Nanobody design against a fibronectin type-III domain of human receptor-type tyrosine-protein phosphatase beta

The starting design was a 124-residue nanobody (VHH) that lay across strands and loops of a fibronectin type-III domain from human receptor-type tyrosine-protein phosphatase beta, touching it with all three CDRs and part of the framework.

Target sequence: PASVQGVIADNAYSSYSLIVSWQKAAGVAERYDILLLTENGILLRNTSEPATTKQHKFEDLTPGKKYKIQILTVSGGLFSKEAQTEGRT

Starting design: QVQLQESGGGLVQPGGSLRLSCAASGFTFGRYQMSWVRQAPGEGREWVSGISNNGDVTDYADSVKGRFTIARDNVKNTLYLLMDSLKSDDTAVYYCAKVHLSYSSGTYDPYDSWGQGTQVTVSS

Computed backbone of the complex, before any changes:
Amino acid sequence: PASVQGVIADNAYSSYSLIVSWQKAAGVAERYDILLLTENGILLRNTSEPATTKQHKFEDLTPGKKYKIQILTVSGGLFSKEAQTEGRT
Amino acid sequence: QVQLQESGGGLVQPGGSLRLSCAASGFTFGRYQMSWVRQAPGEGREWVSGISNNGDVTDYADSVKGRFTIARDNVKNTLYLLMDSLKSDDTAVYYCAKVHLSYSSGTYDPYDSWGQGTQVTVSS
Repeated sequence: PASVQGVIADNAYSSYSLIVSWQKAAGVAERYDILLLTENGILLRNTSEPATTKQHKFEDLTPGKKYKIQILTVSGGLFSKEAQTEGRT
Repeated sequence: QVQLQESGGGLVQPGGSLRLSCAASGFTFGRYQMSWVRQAPGEGREWVSGISNNGDVTDYADSVKGRFTIARDNVKNTLYLLMDSLKSDDTAVYYCAKVHLSYSSGTYDPYDSWGQGTQVTVSS
């Protein structure tokens, strides 16, 4: 499956959250897996959204902190290369 | 089957130190990121620290940074948390947690296993 494009992260008017948005992957996608990591790359959260969704909100974050976010497209048991961005709460 | 057993907790005075240990078995310990998570009475769980599979990368919650040190020994299959300058706010049950590799967990919490916890009490 193809990676998503246009990944951005935004604090959504809250120092405790990030909203991640993206453009749909080309081709067939069954779901997107969204990973939240610390700035140094320690995995904190792992979640998924249906293929019809183009955003996800992470809540209960530390204010003023930078996080890494990775998104993988999943289809037919196969995973795309990750699309990555950073966001600051 | 995965087993994680925390130990080393106890009662300490403010400013004191403790070393927590977590013995791991039932999986290939050195392949997995590990974390310490704590829970105070009546509170939700709070991530404390994490360490990469080979130990190259560590990170800490701001509340413990500079006071706590996470370490691992992949020969002994043991995770450690060295706690210095303890405060009453550090009172909690501390859990050792295995981070799972599945991309499709479907939760905010990436842990697939953790132990029974060890109580740390810092009395003023």

Residues are numbered sequentially along each chain, without an antibody numbering scheme. In the binder's CDR2, V57, T58 and D59 held the target loop carrying T38, N40 and I42. Binder Q33 and W47 rested on or beside the hydrophobic target stretch I42 to L44, and target K65 formed a salt bridge with binder D62 while lying near the binder's own K65. In CDR3, Y103 covered target D33, L35, L72 and F79, Y108 leaned on target R45 and F58, and V99 and P110 met target L43.

All structures and effects described here were predicted by a model, and none was checked by experiment. Each mutant was compared with its parent, the best design up to that point, and changed positions always belong to the binder.

1. S102→I/Y103→G/Y108→G replaced a serine whose backbone bonded to target N46 and removed two rings, one on the target's L35/L72/F79 patch and one on its R45 and F58. Computed binding went up, and this mutant became the parent. I102 settled on target L35 and G108 made a backbone-to-backbone hydrogen bond with target N46, while G103 kept little contact and binder Q33 stopped packing against L43. The glycines may have let the main chain approach the target strand, though no single change could be credited.

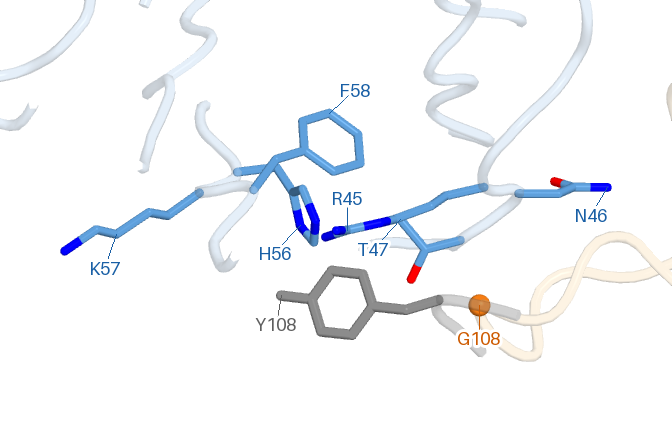
Y108→G beside target R45, N46 and F58, with the old side chain gray, the new one orange and target residues blue. Only one of the repeated predictions is pictured each time, with dashes for its possible hydrogen bonds; the text goes by what most predictions agree on, which may be fewer bonds.

2. S35→R/G103→D/T107→S altered three lightly engaged positions: S35 had no steady contact, G103 grazed target D33 and F79, and T107 grazed target N46. Computed binding went down sharply, and the model found no reliable placement for the binder. Arginine may have crowded the binder's own face, or aspartate may have been repelled by target D33, but there were no contacts to judge from.

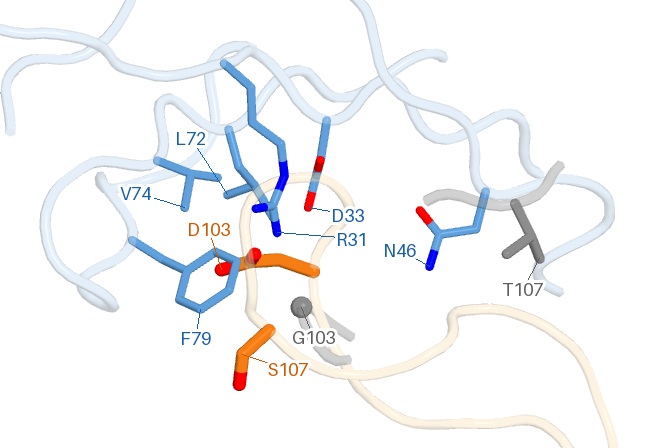
G103→D/T107→S laid onto the parent's pose, near target D33, N46 and F79.

3. P110→D exchanged a proline that rested on target L43, L44 and R45. Computed binding went down. The aspartate kept R45 and bonded to the backbone of target N46, but lost both leucines. A charged group was probably a poor substitute for a nonpolar ring on that surface.

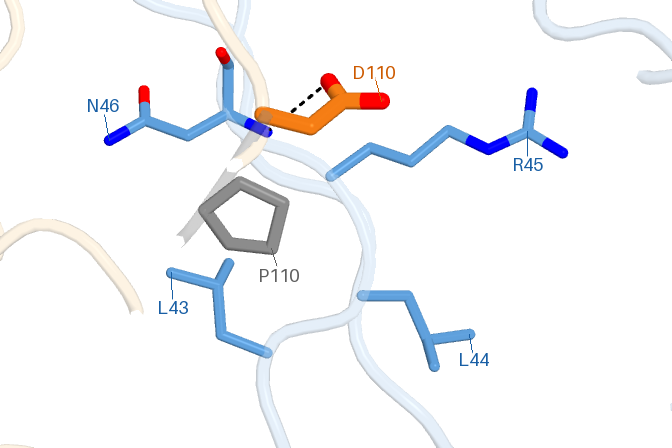
P110→D with target L43, L44, R45 and N46.

4. S105→G removed a side chain that had no steady contact with the target. This sent computed binding up, and the change was carried into a new parent. The G105 backbone bonded to target D33 and N46, and its neighbours engaged as well: G103 bonded to target R31, G106 paired with the backbone of target S48, and I102 reached target L72. Glycine tolerates backbone angles that other residues resist, which likely let the whole loop seat more closely.

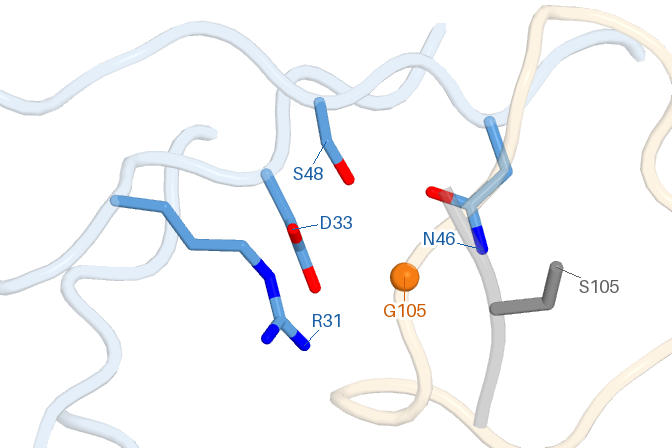
S105→G with target R31, D33, N46 and S48.

5. G50→Y/V57→W/H100→L changed a glycine that skimmed target I42, a valine packed against target N40 and I42, and a histidine at the fringe of target L43 and N46. Computed binding went far down, leaving no trustworthy pose. Two large aromatics aimed at the same target loop may have overfilled the space beside CDR2.

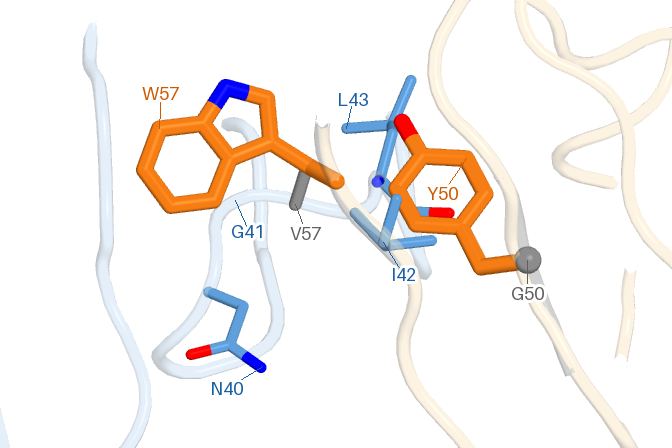
G50→Y/V57→W laid onto the parent's pose, near target N40, G41, I42 and L43.

6. I102→S/G103→L replaced the isoleucine lying on target L35, L72 and F79 and the glycine bonded to target R31. Computed binding went down steeply. L103 kept the R31 bond and reached F79, but S102 only brushed target N46, binder G105 lost both its bonds, and V99 left target L43. A hydrophobic side chain one position along apparently could not stand in for I102.

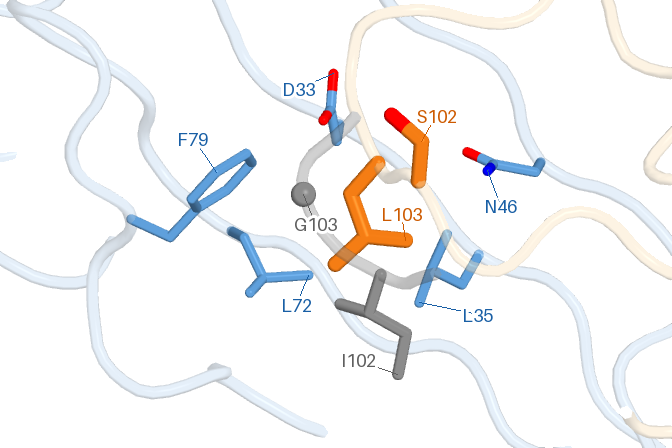
I102→S/G103→L with target L35, L72 and F79.

7. G108→I put a branched side chain on the residue whose backbone paired with target N46. Computed binding went down by a wide margin. I108 lay against target R45, but the pairing disappeared, along with both G105 bonds and the contact between I102 and target L72. Branching next to the main chain probably forced the loop out of its fitted shape.

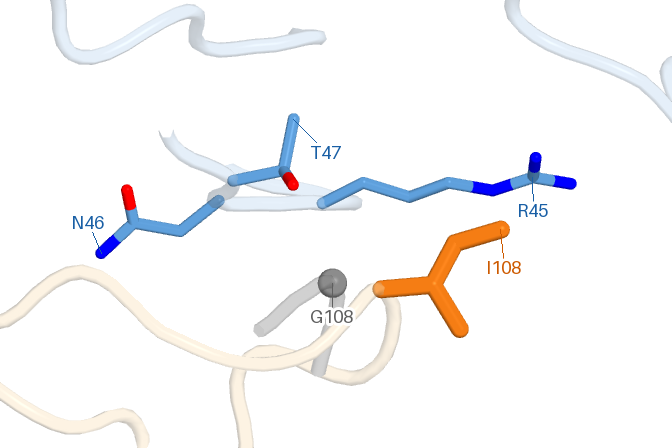
G108→I with target R45, N46 and T47.

8. I102→E/G103→R placed charges where isoleucine had covered the target's L35/L72/F79 patch and glycine had bonded to target R31. With this pair, computed binding went down. E102 found no steady partner, R103 made only glancing contacts, and binder G105 and G106 lost backbone bonds to the target. The cost of burying a carboxylate on a nonpolar patch was a plausible contributor.

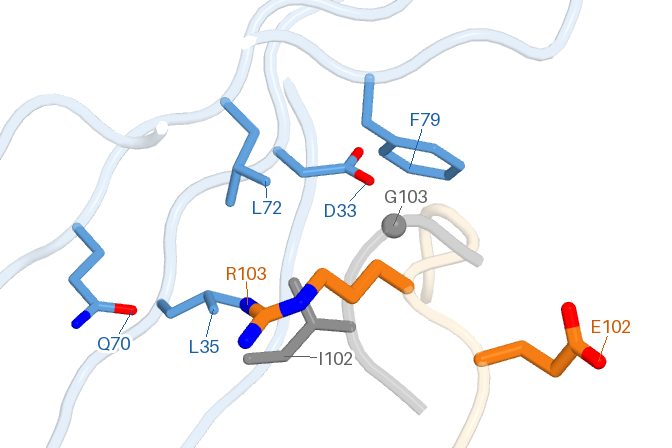
I102→E/G103→R with target D33, L35, L72 and F79.

9. T107→S trimmed a methyl group from a residue that, in this parent, paired with the backbone of target N46. Computed binding was essentially unchanged, and the parent was retained. Serine made the same bond, suggesting that the methyl group contributed little.

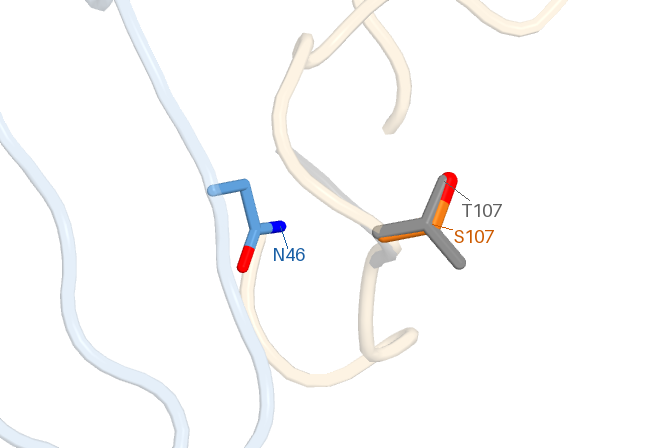
T107→S beside target N46.

10. Q33→F/S52→Y/I102→Y introduced three aromatics. Q33 had bonded to the backbone of target G41 and L43, S52 had grazed target I42, and I102 had covered the hydrophobic patch. Computed binding went down heavily. Y52 gained contacts with target G41 and I42, but F33 held nothing steadily and Y102 missed target F79. Binder V57 also left I42, and D59 and T107 lost bonds to target N40 and N46, respectively. The added bulk seemed to disturb both CDR2 and CDR3, with each change's share unresolved.

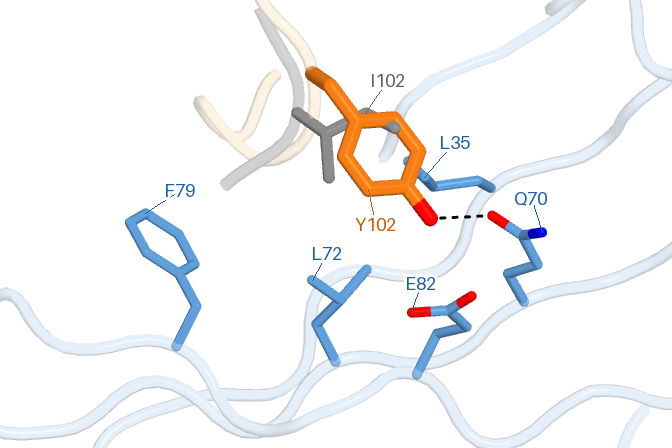
I102→Y with target L35, L72 and F79.

11. H100→F/G105→S/T107→A changed the peripheral histidine, the glycine bonded to target D33 and N46, and the threonine paired with N46. Computed binding went down. F100 stayed peripheral, neither S105 nor A107 held the target, and neighbouring residues lost their contacts with target R31, S48 and L72. This mirrored mutant 4, making the restored serine the likeliest cause.

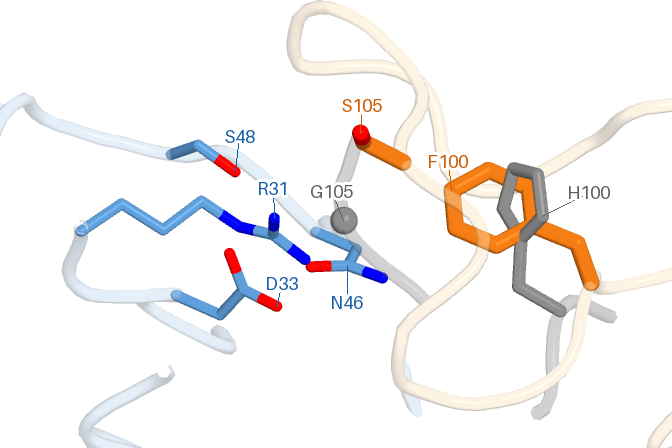
H100→F/G105→S with target R31, D33, N46 and S48.

12. G108→I/P110→L replaced the glycine paired with target N46 and the proline on target L43, L44 and R45. Relative to the parent, computed binding went down. Leucine kept all three of proline's partners, but I108 lost the pairing, and binder V99, I102 and G103 each lost a contact. The drop was milder than with G108→I alone, so leucine may have helped the loop accommodate the isoleucine.

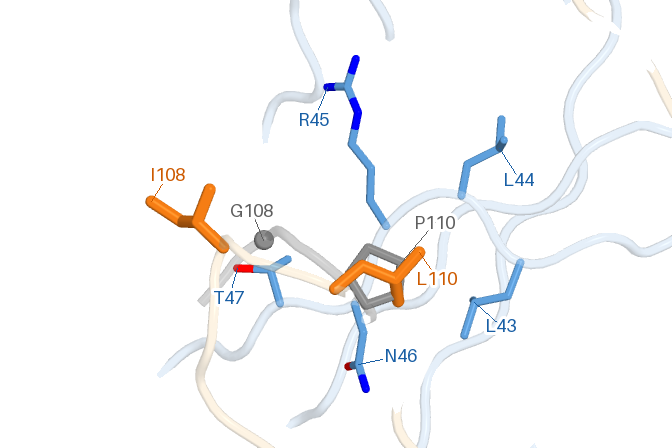
G108→I/P110→L with target L43, L44, R45 and N46.

13. G105→S/T107→P changed two residues whose backbones bonded to target N46, the glycine also reaching target D33. Computed binding moved down. P107 touched target S48 but did not pair with N46, S105 made only faint contacts, and the same neighbouring contacts vanished as in mutant 11. Serine probably unseated the loop again, and proline has no backbone NH to offer a strand.

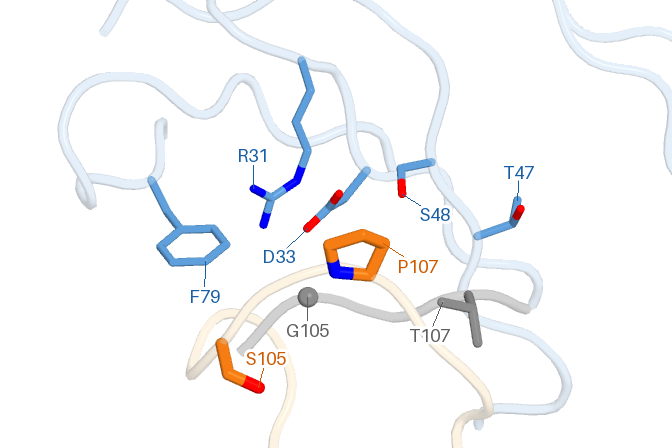
G105→S/T107→P, with the parent laid onto the mutant's pose, near target R31, D33 and S48.

14. V99→F/S104→N enlarged a valine resting on target L43 and a serine just within reach of target R31 and D33. Computed binding went down drastically, and no dependable complex emerged. A phenyl ring may not have fitted at the base of CDR3, although the two changes were not separated.

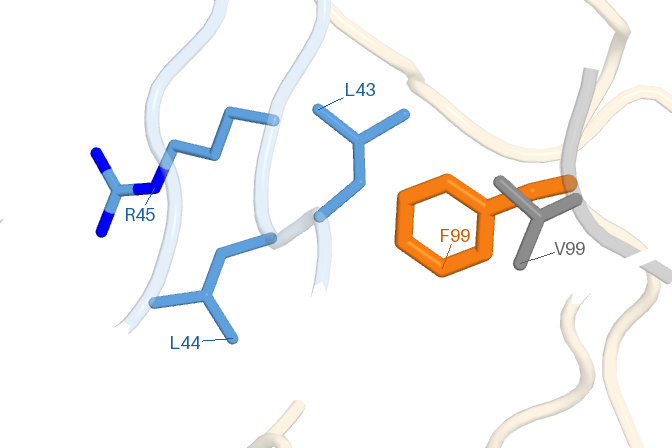
V99→F with target L43, L44 and R45.

15. G108→Y restored the original tyrosine in place of the glycine paired with target N46. The reversal took computed binding down. Y108 leaned on target R45 without making the pairing, while G105 lost its bond to target D33 and G106 its pairing with target S48. Together with mutant 7, this suggested that side-chain packing on R45 was worth less than the backbone fit glycine allowed.

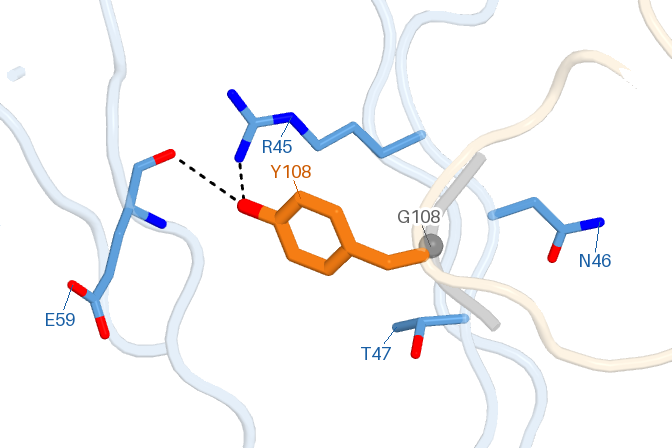
G108→Y with target R45, N46 and T47.

16. H100→R/S104→R put arginines at two marginal positions, the first grazing target L43 and N46 and the second target R31 and D33. Computed binding went up, and both changes passed into the new parent. The contacts did not explain the gain: the arginines remained just as marginal, and G105 lost its bond to N46. Longer-range attraction to target D33 was one possibility.

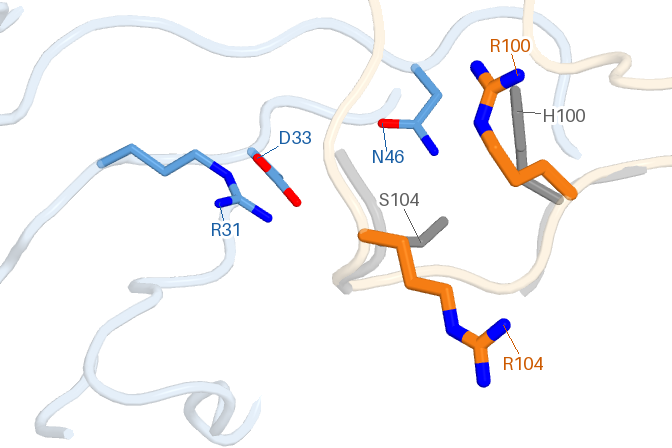
H100→R/S104→R with target R31, D33 and N46.

17. L101→F/G106→K replaced a leucine that brushed target N46 and a glycine whose backbone bonded to target S48. Computed binding went a long way down. F101 gained packing on target L43 and a backbone bond to N46, but K106 lost the hold on S48, I102 slipped off target L35 and L72, and W47 left target I42. Losing another loop glycine was a likely cause, though the phenylalanine could also have shifted the loop.

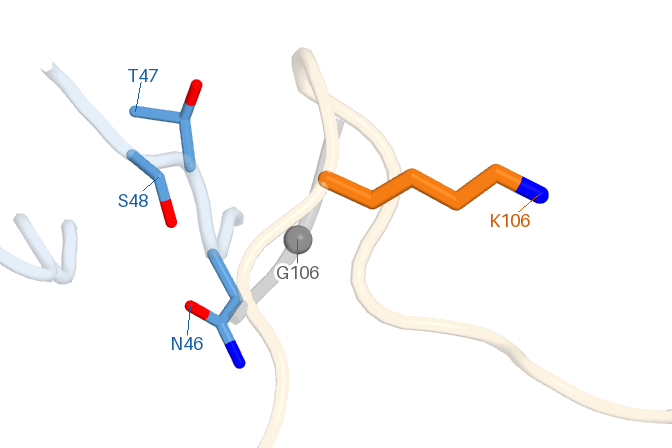
G106→K with target N46, T47 and S48.

The best design was mutant 16, which differed from the start by H100→R/S102→I/Y103→G/S104→R/S105→G/Y108→G. Its computed binding was far above that of the starting design, and its interface was predicted with moderate confidence.

Final design: QVQLQESGGGLVQPGGSLRLSCAASGFTFGRYQMSWVRQAPGEGREWVSGISNNGDVTDYADSVKGRFTIARDNVKNTLYLLMDSLKSDDTAVYYCAKVRLIGRGGTGDPYDSWGQGTQVTVSS

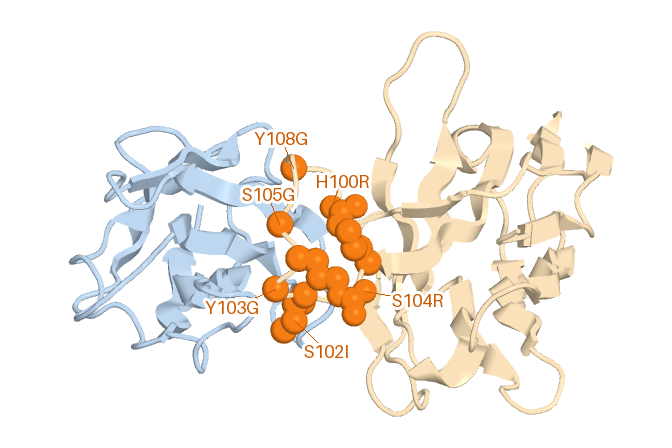
The whole final complex, with the target pale blue, the binder pale orange and side chains that differ from the start as orange spheres.

Against this target, the predictions favored a CDR3 that bound largely through its main chain, with binder positions 103 and 105 to 108 bonding to target R31, D33, N46 and S48. Single changes supported glycine at 105 and 108, whereas glycine at 103 and 106 was supported only by combined changes. Position 107 accepted threonine or serine. Isoleucine at 102 covered the target's L35/L72/F79 patch, and nonpolar V99 and P110 covered the area around target L43. Arginines at 100 and 104 were favored as a pair, for unclear reasons.

The predictions also favored keeping the original hold on target T38 to L44, with polar Q33 and D59 and the T58 backbone supplying hydrogen bonds and W47 and V57 supplying packing. They argued against side chains on the loop glycines, a polar or charged residue at 102 and aspartate at 110. Mutants that added bulk at binder positions 33, 35, 50, 52, 57 or 99 all did very poorly in the model, although none of those changes was tested alone.